Client: Which residue stands out at this site on the Bacteroidota/Chlorobiota group transposase?

Consultant: A helical glutamate, whose acidic side chain sits among leucines, isoleucines and tyrosines. The structures and binding effects we discuss are all computed, and none is an experimental measurement.

Client: Here is the target: MAKVKRTWSIDEKVAILLDIEKIGIVEGCRKHGIYSTTYYDWLKKYRSEGESGLKPNYRKKTDKDMKKLQVENDRLKRLLAEKELELGIKDELLKKKMQQWKNAKQ

And the starting nanobody, numbered sequentially along the chain: QVQLQESGGGLVQAGGSLKLSCTASGLTYRVQAMGWFRQIARKKREFVASIGMLSGETNYLDSVKGRFIISRDDAKNTLYLQMNSLKPEDTAVYYCAALEDGPGKFDPENYDYWGQGTQVTVSS

Predicted structure:
């Protein structure tokens, strides 16, 4: 005989968190059939990482993970700035060639 | 060790505007709402506005509705109160407060953490 464990989707967890914000922890946990420890676990994860923190198999990101993400974010920002500059140079070159072409027709 | 620090108070003419700030440190994930209260001498602290930390739902004292706007900036851990069309009766010490248990957002006795207050004086 299989025992069915209660599970909640991400949307259900968010709805429960929002309802508890409104009606309070004691009444909300009783209404939704969850322990306050479950509520605090969901709340902590949601406040830290939004809906992604409420996924099954959630793993809290470490300080090392966050540093790696910051390094990659900084790298991507530099690449974007380089591409913005490159586009600006190409745009100026195109404008100069178009003016030269216009001058040659005169 | 939640600490709340208000700023932005001062003297302003009737009809003028002020924006209050409340910088928070040590807020835990358990804080469910933040709010502004005000106190006129010898009276109880009066609810002014609140905002839900998850929902963003705002509530206002009827007499300030349409004139005051509560907002927050999560990145800066800062709560704001934009006060427009100020009246002499808005003169008070304004307090920032934080609540860990959702019901009773209007009752100052339910709030767990308080700032020191900032004086707002509206001259006629």
């Amino acid at each position: 005989m299989a025992k069915v464990k209660r599970t909640w989707s991400i949307d259900e967890k968010v709805a429960i968190l929002l309802d508890i914000e409104k009606i309070g922890i004691v009444e909300g946990c009783r209404k939704h059939g969850i322990y306050s420890t479950t509520y605090y676990d969901w709340l902590k994860k949601y406040r830290s990482e939004g809906e992604s923190g409420l996924k099954p198999n959630y793993r809290k990101k470490t300080d090392k993970d966050m540093k790696k993400l910051q390094v990659e974010n900084d790298r991507l920002k530099r690449l974007l700035a380089e591409k913005e500059l490159e586009l600006g140079i190409k745009d100026e070159l195109l404008k100069k060639k178009m003016q030269q072409w216009k001058n040659a027709k005169q | 060790q939640v600490q709340l620090q208000e700023s932005g108070g001062g003297l302003v003419q009737a009809g003028g505007s002020l924006k209050l700030s409340c910088t928070a440190s040590g807020l835990t994930y358990r804080v469910q709402a933040m709010g502004w209260f005000r106190q006129i001498a010898r009276k109880k602290r009066e609810f002014v506005a609140s905002i839900g930390m998850l929902s963003g739902e705002t509530n206002y004292l009827d007499s300030v509705k349409g004139r005051f706007i509560i907002s927050r900036d999560d990145a800066k851990n800062t709560l704001y109160l934009q006060m427009n069309s100020l009246k002499p009766e808005d003169t008070a010490v304004y307090y920032c407060a934080a609540l860990e248990d959702g019901p009773g957002k209007f009752d100052p006795e339910n709030y767990d953490y308080w700032g020191q207050g900032t004086q707002v004086t509206v001259s006629s």

How do they meet?

Consultant: That glutamate, target E21, hydrogen-bonds to the binder's CDR2 backbone and S55 side chain. Binder Y29 and L54 cover a patch around target L43 and R47, while CDR3 reaches target I23 and I25. Each step is compared with the baseline, the best design so far.

Client: What does Q32H+M53W do?

Consultant: It underperforms in silico. In CDR1, H32 keeps the glutamine's hydrogen bond to target Y39 and adds contact with I20. In CDR2, W53 leans on target R47, but binder L54 loses that contact, so the bulky indole may compete with its neighbour. Neither replacement is carried forward.

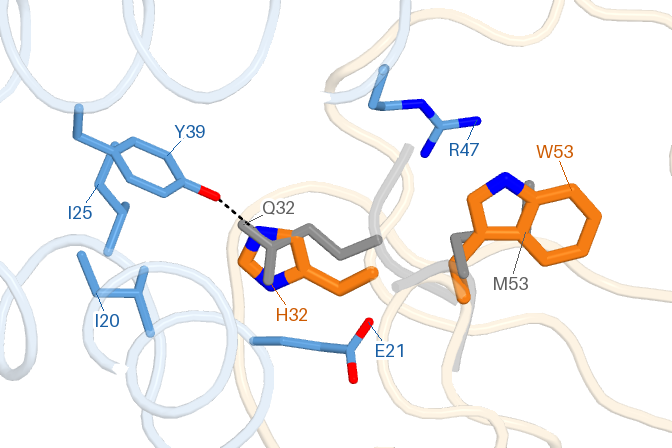
Q32H+M53W near target I20, E21, Y39 and R47, with old side chains gray, new ones orange and target residues blue. These views use one predicted model apiece and draw its polar contacts as dashes; only those that persist from model to model count as bonds in the text.

Client: And T28S+L54Y?

Consultant: The pair is predicted to destabilize the complex greatly, leaving no reliable binding mode. Binder T28 only grazes target R47, whereas L54 nestles among target L17, L43, Y46 and R47. A tyrosine may be too large there, though the replacements are not separated.

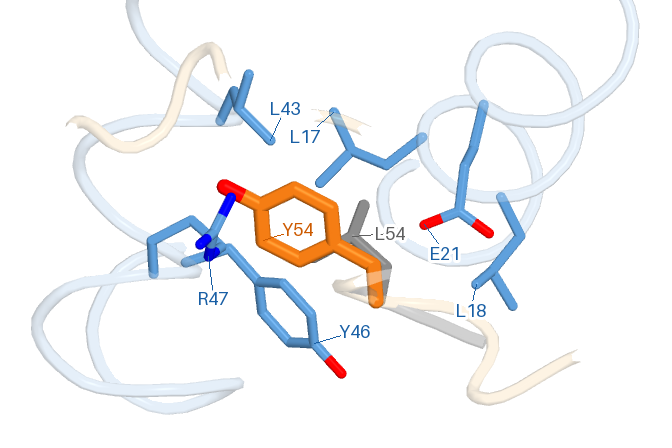
L54Y overlaid on the earlier pose, near target L17, L43, Y46 and R47.

Client: How about G52H+M53W?

Consultant: It is predicted to be very harmful, and the model cannot place the binder with confidence. Binder G52 lies just beside target E21, where a histidine could crowd the CDR2 backbone hydrogen bonds. W53 allowed a defined pose earlier, which casts suspicion on H52.

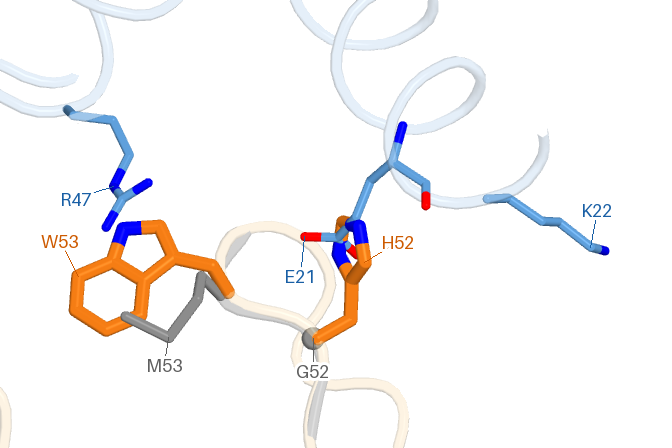
G52H+M53W superimposed on the earlier pose, beside target E21, K22 and R47.

Client: What happens with Y29R+M53W?

Consultant: It is predicted to diminish binding sharply, with no dependable pose. Binder Y29 lies across target L43, K44 and R47. Arginine would remove that aromatic surface and bring positive charge to an already basic patch, although W53 may contribute too.

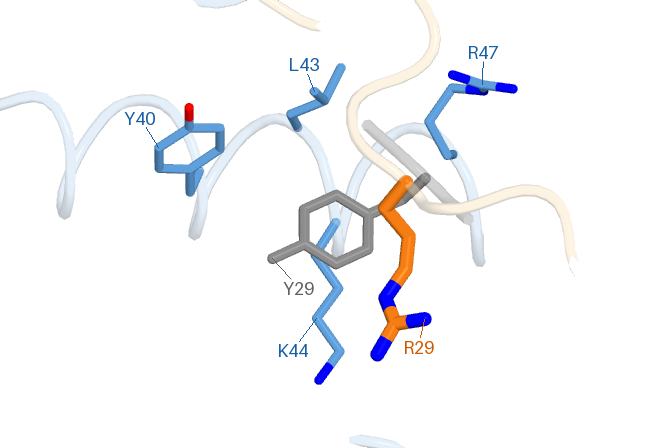
Y29R laid onto the earlier pose, facing target Y40, L43, K44 and R47.

Client: And V31L+Q32H?

Consultant: This outperforms in silico and becomes the baseline. Binder L31 loses valine's backbone hydrogen bond to target R47 and merely brushes it. H32 keeps the bond to target Y39 and extends its packing from E21 to I20 and I25. A ring that both packs and hydrogen-bonds plausibly suits this spot, but H32 also appears in the unfavorable first step, so it cannot take sole credit.

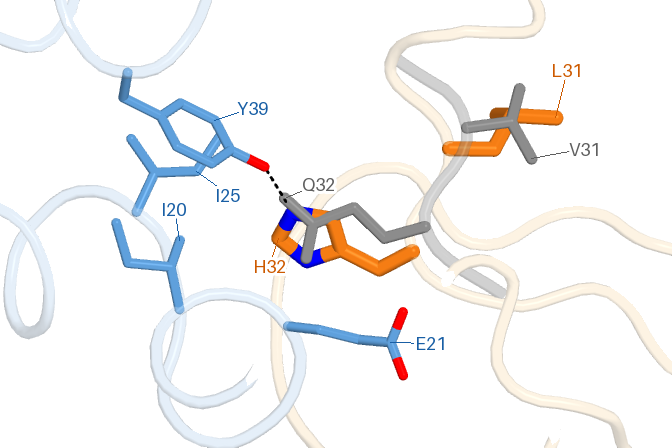
V31L+Q32H, with target I20, E21, I25 and Y39.

Client: What about S55A+P103Y?

Consultant: It is predicted to be severely harmful, and no convincing pose emerges. Alanine lacks the hydroxyl that binder S55 offers target E21. In CDR3, tyrosine also displaces a compact proline that skims target K22, I23 and G24. Either change could be responsible.

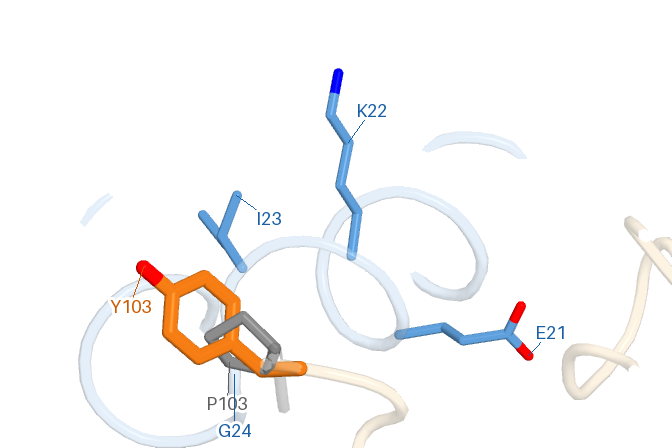
P103Y overlaid on the earlier pose, alongside target E21, K22, I23 and G24.

Client: How does R30Y+D112T fare?

Consultant: It is predicted to boost binding, and both replacements join the baseline. Binder R30 rests on target Y40, whereas Y30 only lightly meets Y40 and L43. Position 112 has no lasting target contact before or after. Elsewhere, binder P103 settles against target I23, and Y29 loses its backbone hydrogen bond to R47. These contacts do not clearly explain the gain.

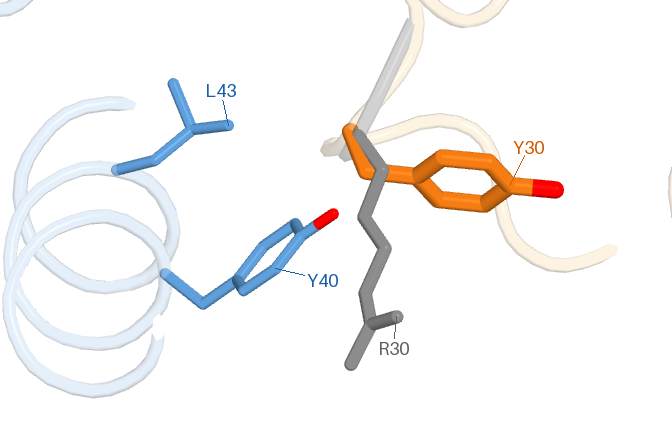
R30Y next to target Y40 and L43.

Client: What does S55H+P103I give?

Consultant: It underperforms badly in silico, with no trustworthy placement. Histidine can hydrogen-bond, but may not fit where serine meets target E21. Isoleucine keeps position 103 hydrophobic near target I23, yet gives up the proline ring that may shape CDR3.

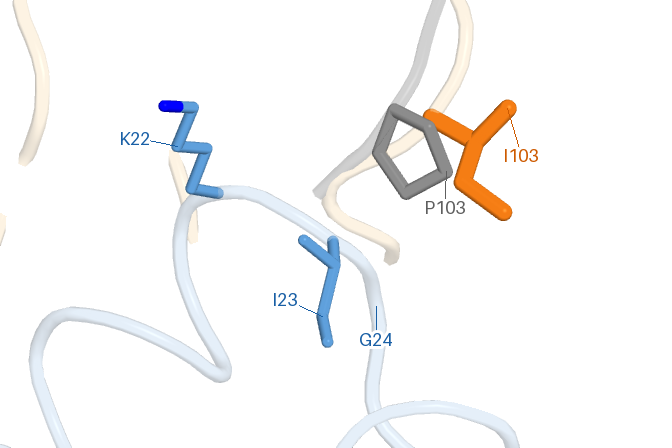
P103I superimposed on the earlier pose, near target K22, I23 and G24.

Client: And Y30N+G102S?

Consultant: The combination is predicted to destabilize the complex substantially, though a pose persists. Binder N30 grazes target Y40 and L43 much as tyrosine does, and binder Y29 gains contact with Y40. S102 loses glycine's light contact with target E21, K22 and G24. Such small shifts hardly explain so large a drop, although CDR3 may need glycine's flexibility.

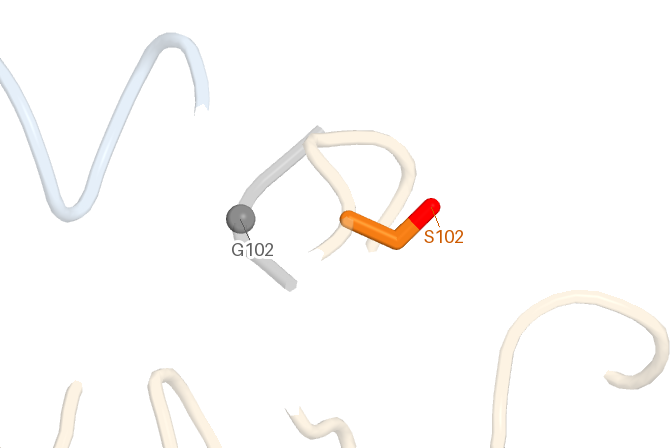
G102S with the old binder laid onto the new pose, and no target residue close enough to draw.

Client: What about Y29F+Y30R?

Consultant: It is predicted to be strongly harmful, leaving the binder's position uncertain. F29 keeps the ring that covers target L43, K44 and R47, and R30 restores a residue compatible with earlier poses. The missing hydroxyl at position 29 may matter, but the baseline shows no hydrogen bond from it to the target, so the cause is unclear.

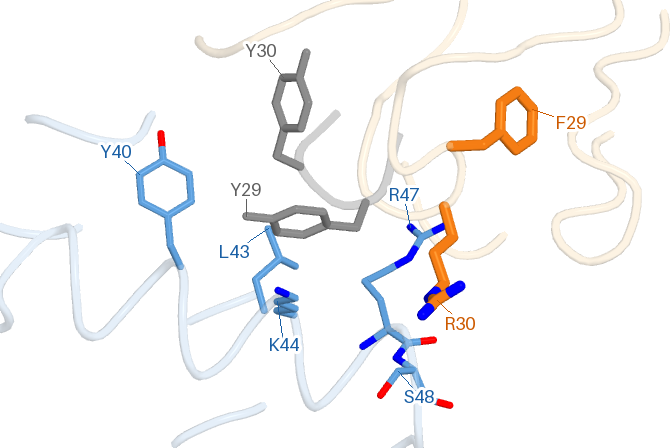
Y29F+Y30R overlaid on the earlier pose, near target Y40, L43, K44 and R47.

Client: And M53E+L54I?

Consultant: It is predicted to diminish binding greatly. Binder E53 forms a salt bridge with target R47, in place of methionine's backbone hydrogen bond to it. I54 keeps target L17 and Y46 but trades L43 and R47 for L18 and E21, while binder Y29 also loses L43. The new charge pair apparently cannot offset the lost packing around L43.

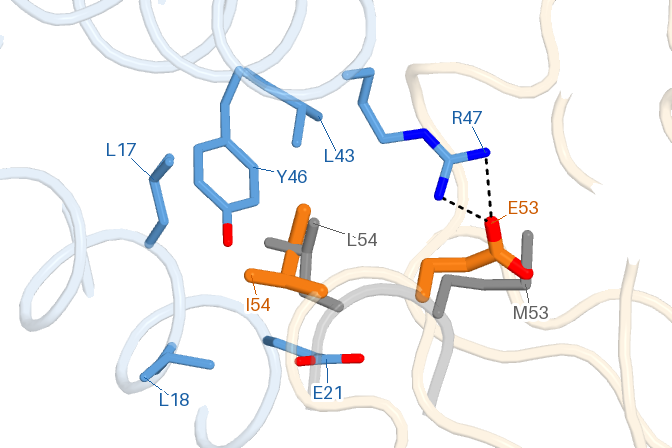
M53E+L54I among target L17, L18, E21, L43, Y46 and R47.

Client: How about S55L+D101E?

Consultant: This falls far short of the baseline, underperforming in silico without a credible pose. Leucine cannot supply serine's side-chain hydrogen bond to target E21. Binder D101 packs against target I25 and hydrogen-bonds to its backbone, a geometry that the longer glutamate may overshoot.

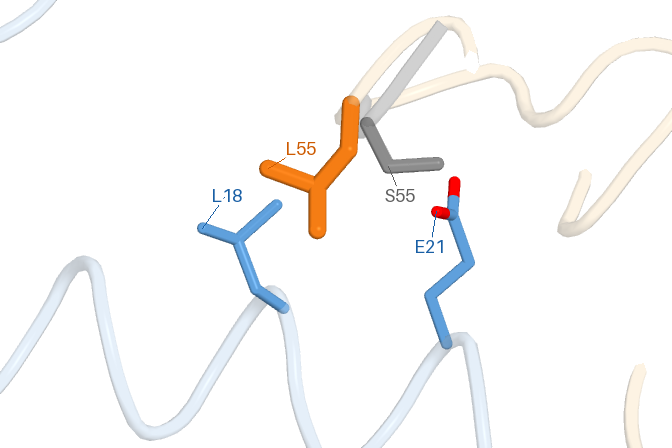
S55L laid onto the earlier pose, beside target L18 and E21.

Client: What happens with Y30G+S55K?

Consultant: It is predicted to destabilize the complex severely, and the pose becomes unreliable. Lysine could in principle pair with target E21, but may be too long for serine's close approach. Glycine also removes the ring near target Y40 and L43, and may loosen CDR1.

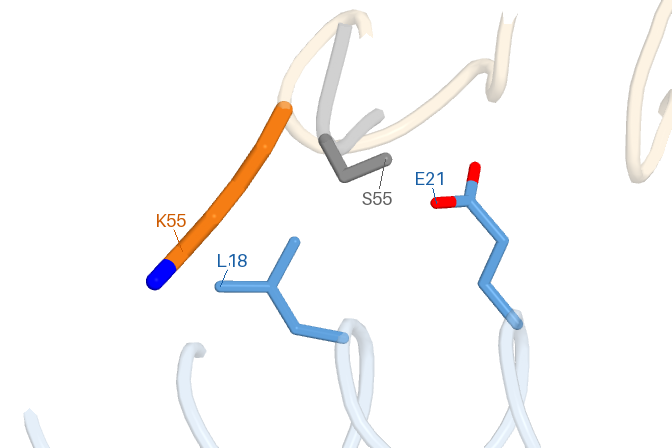
S55K superimposed on the earlier pose, with target L18 and E21.

Client: And Y30D+G102Y?

Consultant: It is predicted to be highly harmful, with no settled arrangement. Aspartate puts a charge near target Y40 and L43, while tyrosine adds bulk where binder G102 passes target E21, K22 and G24. As with S102, losing glycine may hurt, but both variants also change position 30.

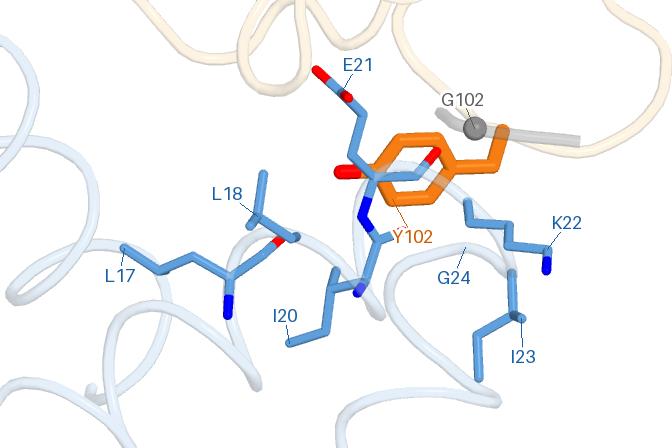
G102Y overlaid on the earlier pose, near target I20, E21, K22, I23 and G24.

Client: What about S55D+P103A?

Consultant: The pair is predicted to diminish binding steeply, and yields no firm pose. Aspartate at binder position 55 would face the like charge of target E21. Alanine would offer target I23 less surface than proline and leave the loop less constrained.

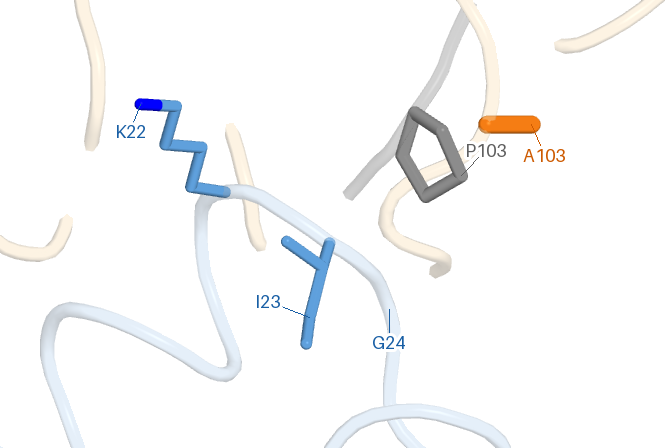
P103A laid onto the earlier pose, next to target K22, I23 and G24.

Client: And Y30H+S55I?

Consultant: It underperforms heavily in silico, without a well-defined complex. Histidine keeps a ring near target Y40 and L43, but isoleucine sets a branched hydrocarbon where serine bonds to target E21. That lost bond is a likely cause, though it is not isolated.

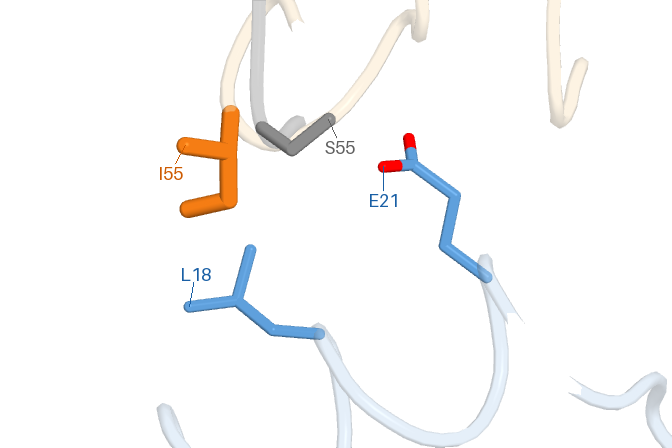
S55I superimposed on the earlier pose, near target L18 and E21.

Client: Which design comes out best overall?

Consultant: The one carrying R30Y+V31L+Q32H+D112T. It far outperforms the start in silico, although its predicted interface is only moderately certain. Its sequence is: QVQLQESGGGLVQAGGSLKLSCTASGLTYYLHAMGWFRQIARKKREFVASIGMLSGETNYLDSVKGRFIISRDDAKNTLYLQMNSLKPEDTAVYYCAALEDGPGKFDPENYTYWGQGTQVTVSS

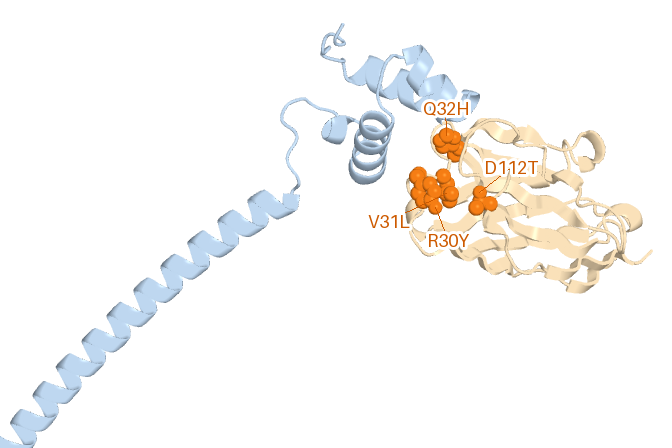
The final complex, with the target pale blue, the binder pale orange and side chains that differ from the start as orange spheres.

Client: So what does this target want from a binder?

Consultant: The predictions favor surrounding target E21 with hydrogen bonds from the backbone of binder residues 53 to 55 and from a small hydroxyl at 55. They favor tyrosine at 29 across target L43, K44 and R47, and leucine at 54 among L17, L43, Y46 and R47. Histidine at 32, alongside L31, packs against target I20 and I25 while bonding to Y39. In CDR3, they favor aspartate at 101 for the backbone of target I25, glycine at 102 and proline at 103 against I23. Y30 and T112 help as a pair, for unclear reasons.

The predictions discourage bulk at binder positions 52 to 54, positive charge at 29, and trading hydrophobic packing for a salt bridge. Every variant that replaces S55, G102 or P103 fares far worse, but all replacements come in pairs, so each single-position preference remains an inference.